User: How can a small helical binder cover a protein surface that mixes oily side chains with charged ones? The target is an ArsR-family transcriptional regulator from Pseudomonadota.

Target sequence: MPNADDPLSTIFAALADPTRRAILARLSESDAPVSELARPFDISAPAISRHLRVLADAGLIEREINARWRICHLRPGALRDAHGWLETYRQLWEGNLDRLVAFVEQTESETAVTHRKKGTKS

The starting binder has 68 residues: SLAAEYLGYIIMPMLYEELSNALDNGELTPEFVREMIRNARRQLGPRYAREVISLMRQILAKLEAEAQ

Predicted complex (target, then binder):
């Protein structure tokens, strides 16, 4: 990761929060007013406004400036940059998935099937 | 959309990393996985969450069976 001043660091800091990720997921379906974004979370109105400001400062969302419109829009450019960086580390995160799959599969068969495969069957 | 695809691709590896770390550290409990399922539904939306949640449910079922 580059220095804390760089745009990627800002983007990933904004993405590190599960509430902010849920807000982005909602906006990926359609644009939404701030009031609608606040509804599903058990947090205060000032807290949701702070989350939206962090997302906007990171370039991940855009808010309509018109006072009548408080609509949030997802901006794909910052997400594209984060995705591009993650692609350089694809092997690492695919390894995490492989370990989880192995965990699920090995325990179901480990006691019975492994003994058979070793050829030690009485 | 394209932005939703980027978001799903970014979030799924983060969730897999959290699960994998919990597995390695001996912290992968049924309660941990239930929280992860809730978070995945919120963060990925229904279209992108299916594969991740399916794996999480398999992990949960295995953990519950082993705990009694």
């Amino acid at each position: 990761m580059p220095n804390a001043d760089d745009p990627l660091s800002t983007i990933f800091a904004a993405l590190a929060d599960p509430t902010r990720r849920a807000i982005l997921a909602r906006l990926s379906e359609s644009d939404a007013p701030v009031s609608e974004l606040a509804r599903p979370f058990d947090i205060s109105a000032p807290a949701i406004s702070r989350h939206l400001r962090v997302l906007a400062d990171a370039g991940l969302i855009e808010r309509e400036i018109n006072a009548r419109w408080r609509i949030c829009h997802l901006r794909p450019g910052a997400l594209r940059d984060a995705h591009g960086w993650l692609e350089t580390y694809r092997q690492l995160w695919e390894g995490n998935l492989d370990r989880l799959v192995a965990f699920v599969e090995q325990t179901e068969s480990e006691t019975a099937v492994t003994h058979r495969k070793k050829g030690t069957k009485s | 959309s394209l932005a939703a695809e980027y978001l799903g691709y970014i979030i799924m590896p983060m969730l897999y990393e959290e699960l994998s770390n919990a597995l390695d550290n001996g912290e992968l409990t049924p309660e941990f996985v239930r929280e992860m399922i809730r978070n995945a539904r919120r963060q990925l939306g229904p279209r992108y969450a299916r594969e991740v949640i399916s794996l999480m449910r398999q992990i949960l079922a295995k953990l519950e069976a082993e705990a009694q």

Model: It has to bury nonpolar surface while leaving polar groups with partners or water. All structures and binding effects here are computed, not measured. Each change is made to the binder and judged against the incumbent, the best design so far.

User: Does L7G retain, exceed or fall short of the starting design's binding?

Model: It is predicted to fall far short. In the binder's first helix, L7 rests against target L24, A25 and L79. With glycine, no reliable pose emerges, probably because it removes that packing and loosens the helix.

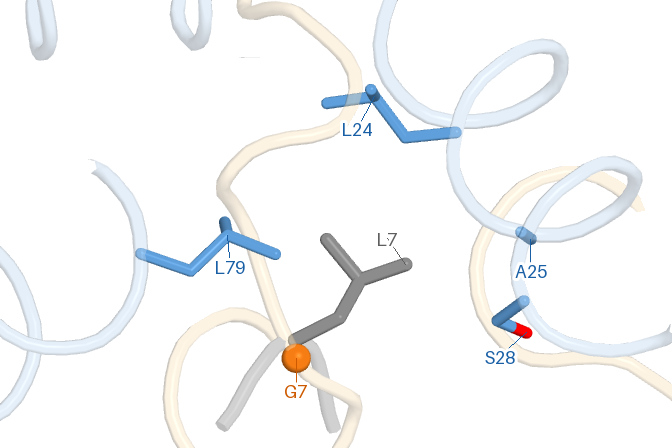
L7G overlaid on the earlier pose near target L24, A25 and L79, with the old side chain gray, the new orange and the target blue. Dashes in these pictures mark polar contacts in a single prediction; the description keeps to bonds found in a majority of the models.

User: Is Y16N a tighter or looser binder than the incumbent?

Model: Much looser, by prediction. Y16, also in the first helix, lies against target L97 and L100. Small, polar asparagine presumably covers these leucines poorly, and the binder's placement becomes uncertain.

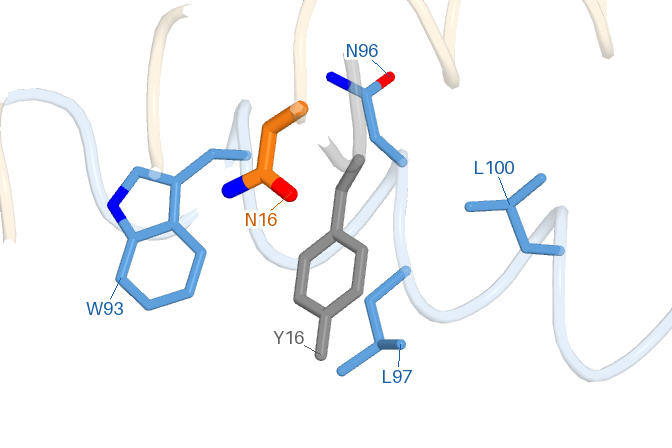
Y16N overlaid on the earlier pose near target W93, L97 and L100.

User: Does the design with Q43E and A65E retain less affinity?

Model: No, it is predicted to hold far more and becomes the incumbent. In the second helix, position 43 still touches target P18 and R21, but its hydrogen bond to R21 becomes a salt bridge. Position 65, in the third helix, has no steady contact either way, and binder M12 gains target W93. The charge pair is the likelier cause, though this design cannot separate the changes.

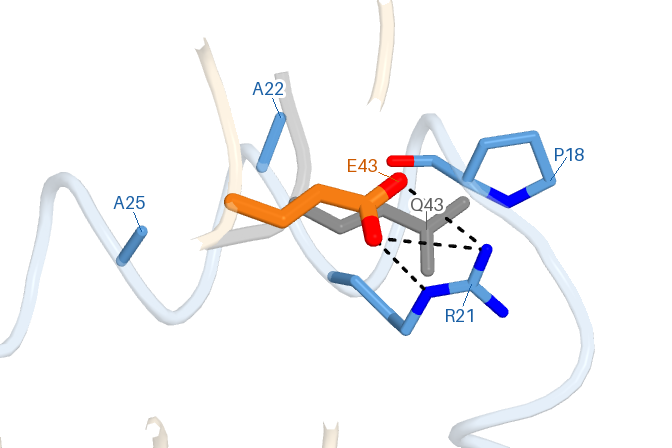
Q43E beside target P18 and R21.

User: How would binding shift with Y6R?

Model: It would probably strengthen greatly, so R6 is carried forward. This first-helix position keeps target R80 and H83, loses L79, and brings a positive charge near R80, which hardly explains a gain. Elsewhere, binder Y16 gains target W93 and binder S20 hydrogen-bonds to target N96, so better seating may contribute.

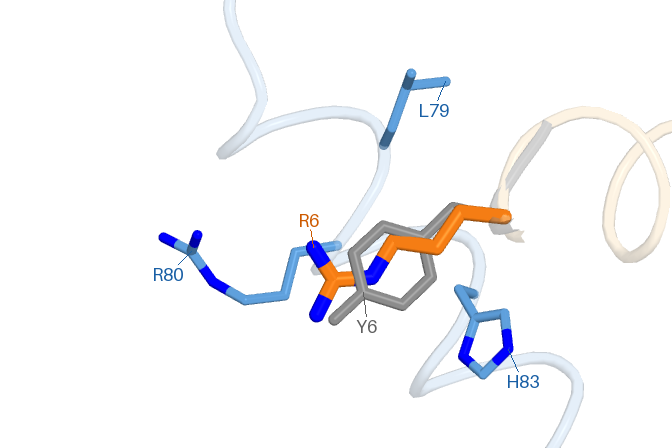
Y6R near target L79, R80 and H83.

User: Does M14I damage binding?

Model: No, predicted binding improves, and I14 joins the incumbent. Both side chains reach from the first helix to target F12 and L15. The stiffer, branched isoleucine may fit this nonpolar patch more snugly.

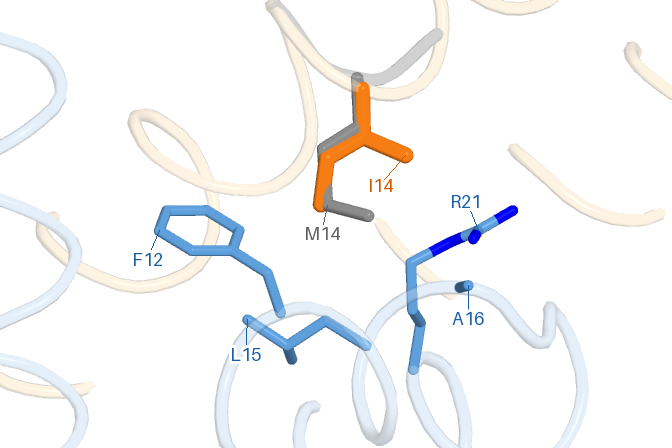
M14I against target F12 and L15.

User: Does reverting with E65A retain, exceed or fall short of the incumbent's binding?

Model: It retains it, by prediction, and E65 stays. Glutamate only grazes target T111, and alanine makes no lasting contact. This points to Q43E as the source of the earlier gain.

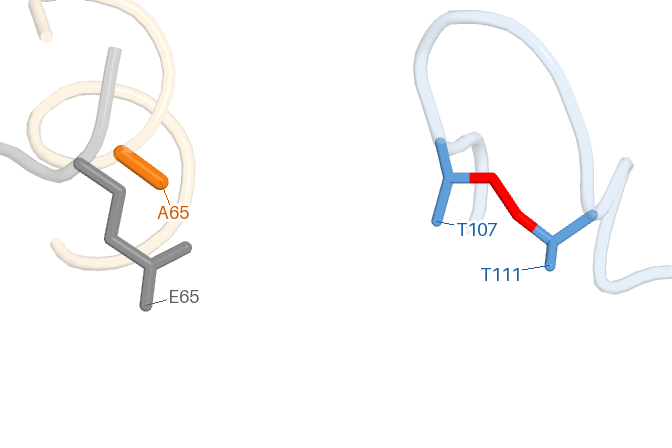
E65A near target T107 and T111.

User: With Y16L and E17D, is the binder tighter or looser?

Model: Looser, as modelled. Leucine keeps tyrosine's contacts with target W93, L97 and L100. Next door, D17 hydrogen-bonds to target N96, which E17 only brushes, while binder I59 loses target L100. Leucine may cover less than the ring does, but either change could be responsible.

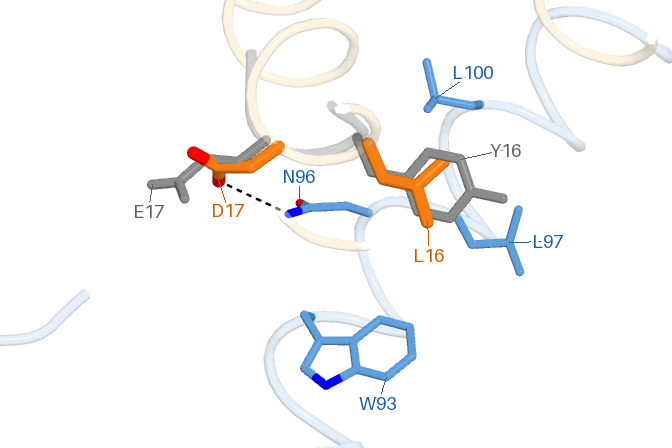
Y16L and E17D near target W93, N96, L97 and L100.

User: Does S20L retain less affinity?

Model: No, predicted affinity is about the same, so S20 stays. This first-helix serine hydrogen-bonds to target N96 and R99. Leucine instead packs against both and L100, while binder I59 loses L100. The gains and losses seem to cancel.

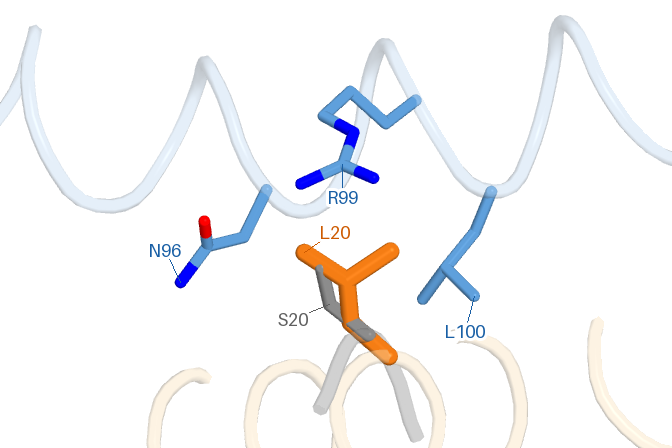
S20L beside target N96, R99 and L100.

User: How would binding shift with I14V?

Model: It would likely weaken. Valine, one carbon shorter, keeps target L15 but loses F12. Alongside methionine's result, this suggests that both reach and shape matter here.

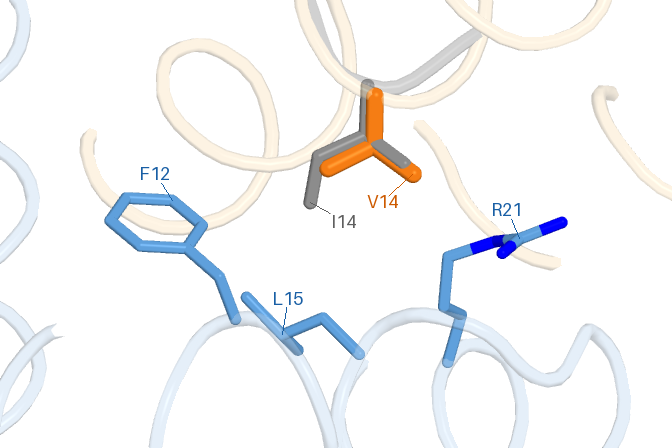
I14V near target F12 and L15.

User: Do P13V and E17A together damage binding?

Model: No, predicted binding is stable, and the incumbent stands. In the first helix, valine meets target L86 and W93 as proline does, and position 17 still just skims target N96. Some peripheral contacts rearrange, but another compact, nonpolar residue appears acceptable at 13.

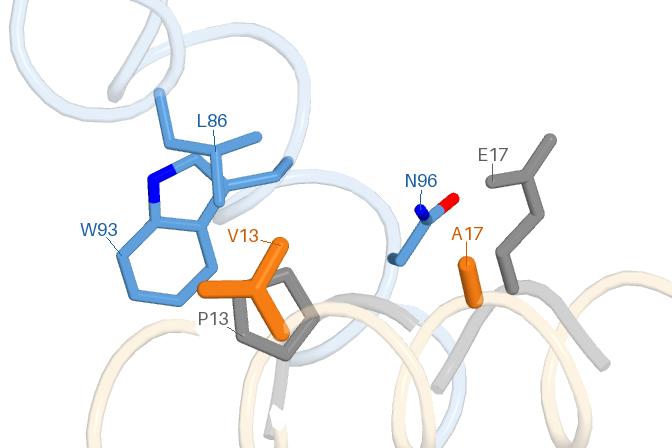
P13V and E17A near target L86, W93 and N96.

User: Does A4H retain, exceed or fall short of the incumbent's binding?

Model: It is expected to retain it, and A4 stays. Near the first helix's start, histidine hydrogen-bonds to target S28, which alanine scarcely reaches. Binder S1 loses its bond to that residue's backbone, so this looks like an even trade.

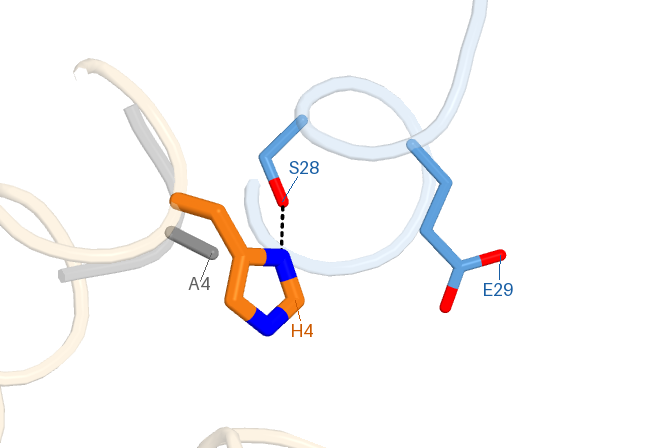
A4H near target S28 and E29.

User: With P13F and D24F, is the binder tighter or looser?

Model: Looser, by prediction. F13 touches target W93 and E94 but leaves L86, and binder M12 and Y16 both lose W93. Further along the helix, F24 gives up aspartate's salt bridge with target R99 and finds no steady partner. Despite some new packing elsewhere, crowding at 13, the lost charge pair or both could be costly.

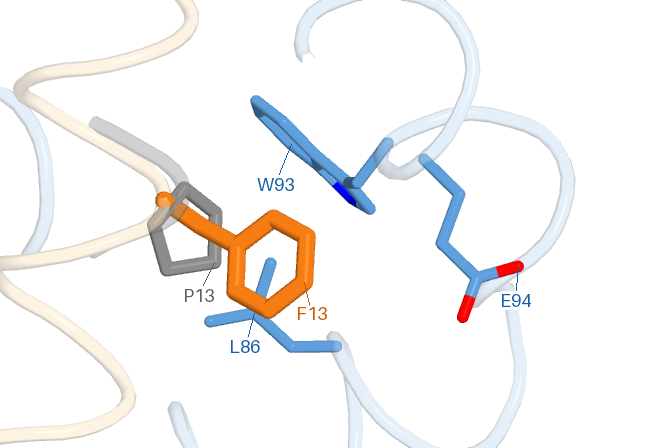
P13F near target L86, W93 and E94.

User: Does P13D retain less affinity?

Model: Yes, far less is predicted. Aspartate keeps target W93 but loses L86, the pose shifts, and binder Y9 loses its packing with target H83 and hydrogen bond to E87. A charge probably sits poorly on this nonpolar patch.

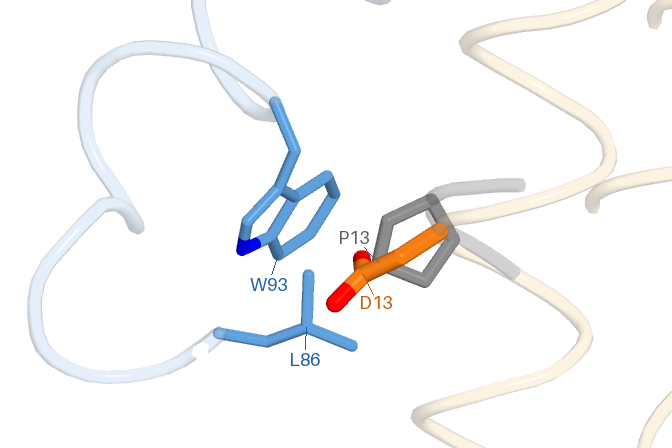
P13D near target L86 and W93.

User: How would binding shift with L28F?

Model: It would likely weaken sharply. L28, in the loop after the first helix, lightly touches target F103, while phenylalanine has no steady target contact. The pose moves, and binder K62 loses its hydrogen bond to F103's backbone. The larger ring may disturb the binder's own packing.

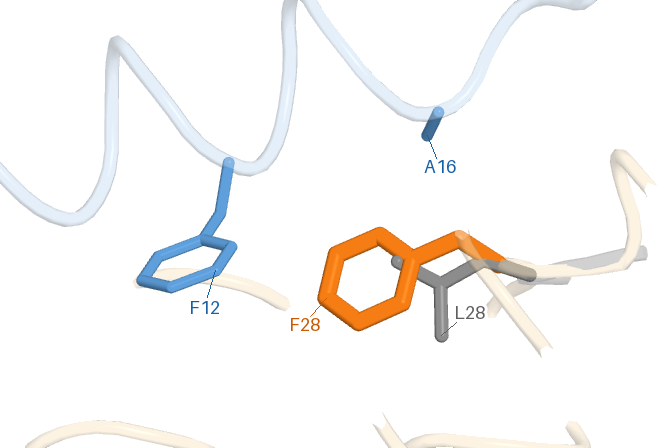
L28F near target F12 and A16, with the old binder overlaid on the new pose.

User: Does R42K damage binding?

Model: No, modelled binding holds level, and R42 stays. This second-helix arginine lies against target F41, whereas lysine just grazes target A22 and A25. The F41 contact seems dispensable.

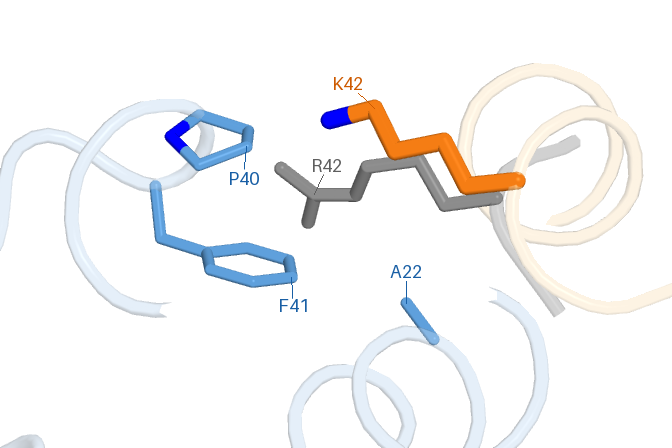
R42K near target A22, P40 and F41.

User: Does L63I retain, exceed or fall short of the incumbent's binding?

Model: It is predicted to retain it, leaving L63 in place. Both isomers reach target F103 from the third helix, so branching apparently matters little here.

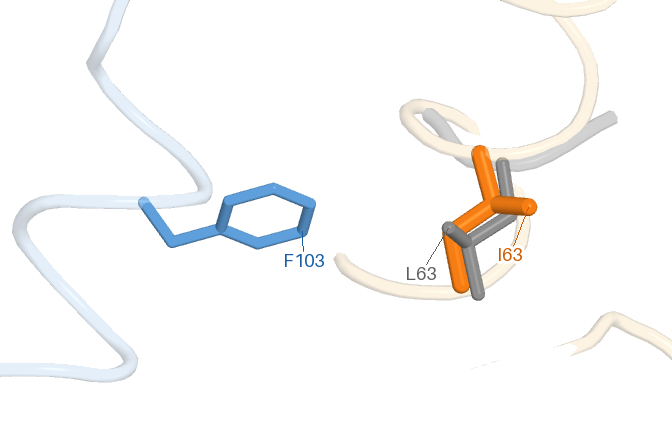
L63I against target F103.

User: Is L15K tighter or looser?

Model: Much looser, as computed. Binder L15, in the first helix, hardly touches target R21, yet lysine leaves no dependable pose. So faint a contact cannot explain this. Lysine might repel R21 or disrupt the binder's core.

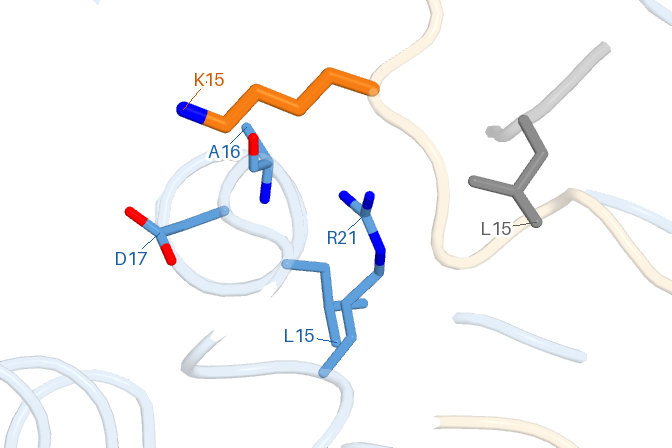
L15K overlaid on the earlier pose near target D17 and R21.

User: Does A3Q retain less affinity?

Model: No, the prediction is about the same, and A3 stays. At the first helix's tip, alanine brushes target S28, L74 and L79, while glutamine packs against L74 and P76. Extra contact at this edge seems to add little.

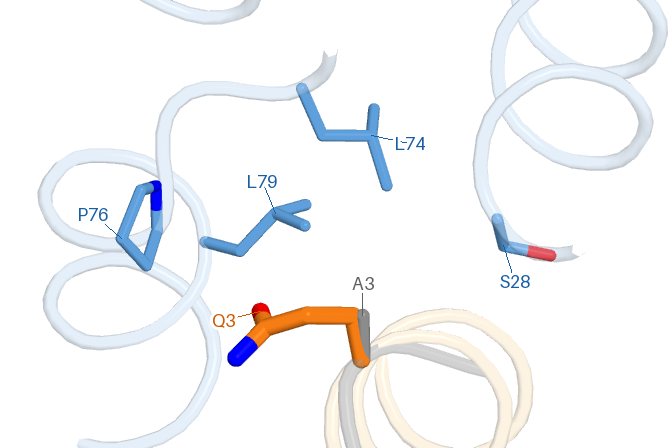
A3Q near target S28, L74, P76 and L79.

User: How would binding shift with E35K?

Model: It would probably not shift, so E35 stays. Neither residue at this second-helix position steadily contacts the target, which may be why reversing the charge is tolerated. Binder Y9 gains packing with target R90, to no evident benefit.

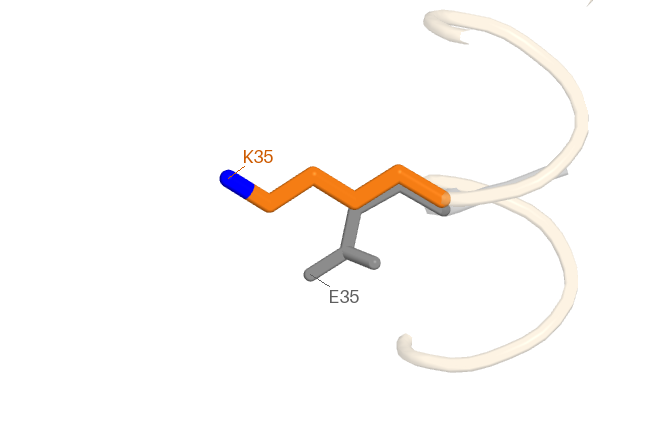
E35K, with no target residue close enough to be drawn.

User: Which design is best overall?

Model: The incumbent, carrying Y6R, M14I, Q43E and A65E. It has a confidently modelled interface and is predicted to bind far better than the start.

Final sequence: SLAAERLGYIIMPILYEELSNALDNGELTPEFVREMIRNARRELGPRYAREVISLMRQILAKLEEEAQ

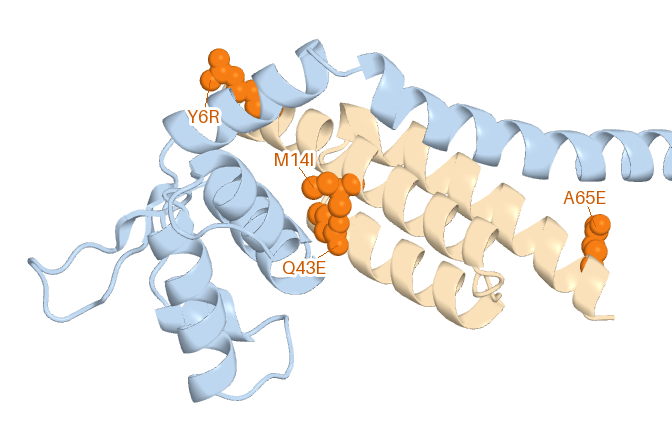
The whole final complex, with the target pale blue, the binder pale orange and side chains that differ from the start as orange spheres.

User: What does this target want from a binder?

Model: The predictions favor a first helix with well-fitted nonpolar side chains: leucine at 7 against target L24 and A25, isoleucine at 14 against F12 and L15, and tyrosine at 16 across W93, L97 and L100. Position 13 suits something compact and nonpolar, such as proline or valine, against target L86 and W93.

They also favor glutamate at 43 to pair with target R21, and arginine over tyrosine at 6, for unclear reasons. Binder Y9, I10, D24 and the third helix's contacts with target L100, F103 and V104 extend the modelled interface, though their separate contributions are unknown. Binder positions 3, 4, 17, 20, 35, 42, 63 and 65 tolerate at least one alternative.

The predictions argue against glycine at 7, aspartate at 13, valine at 14 and asparagine at 16. They also disfavor lysine at 15 and phenylalanine at 28, where leucine appears important despite making little contact with the target.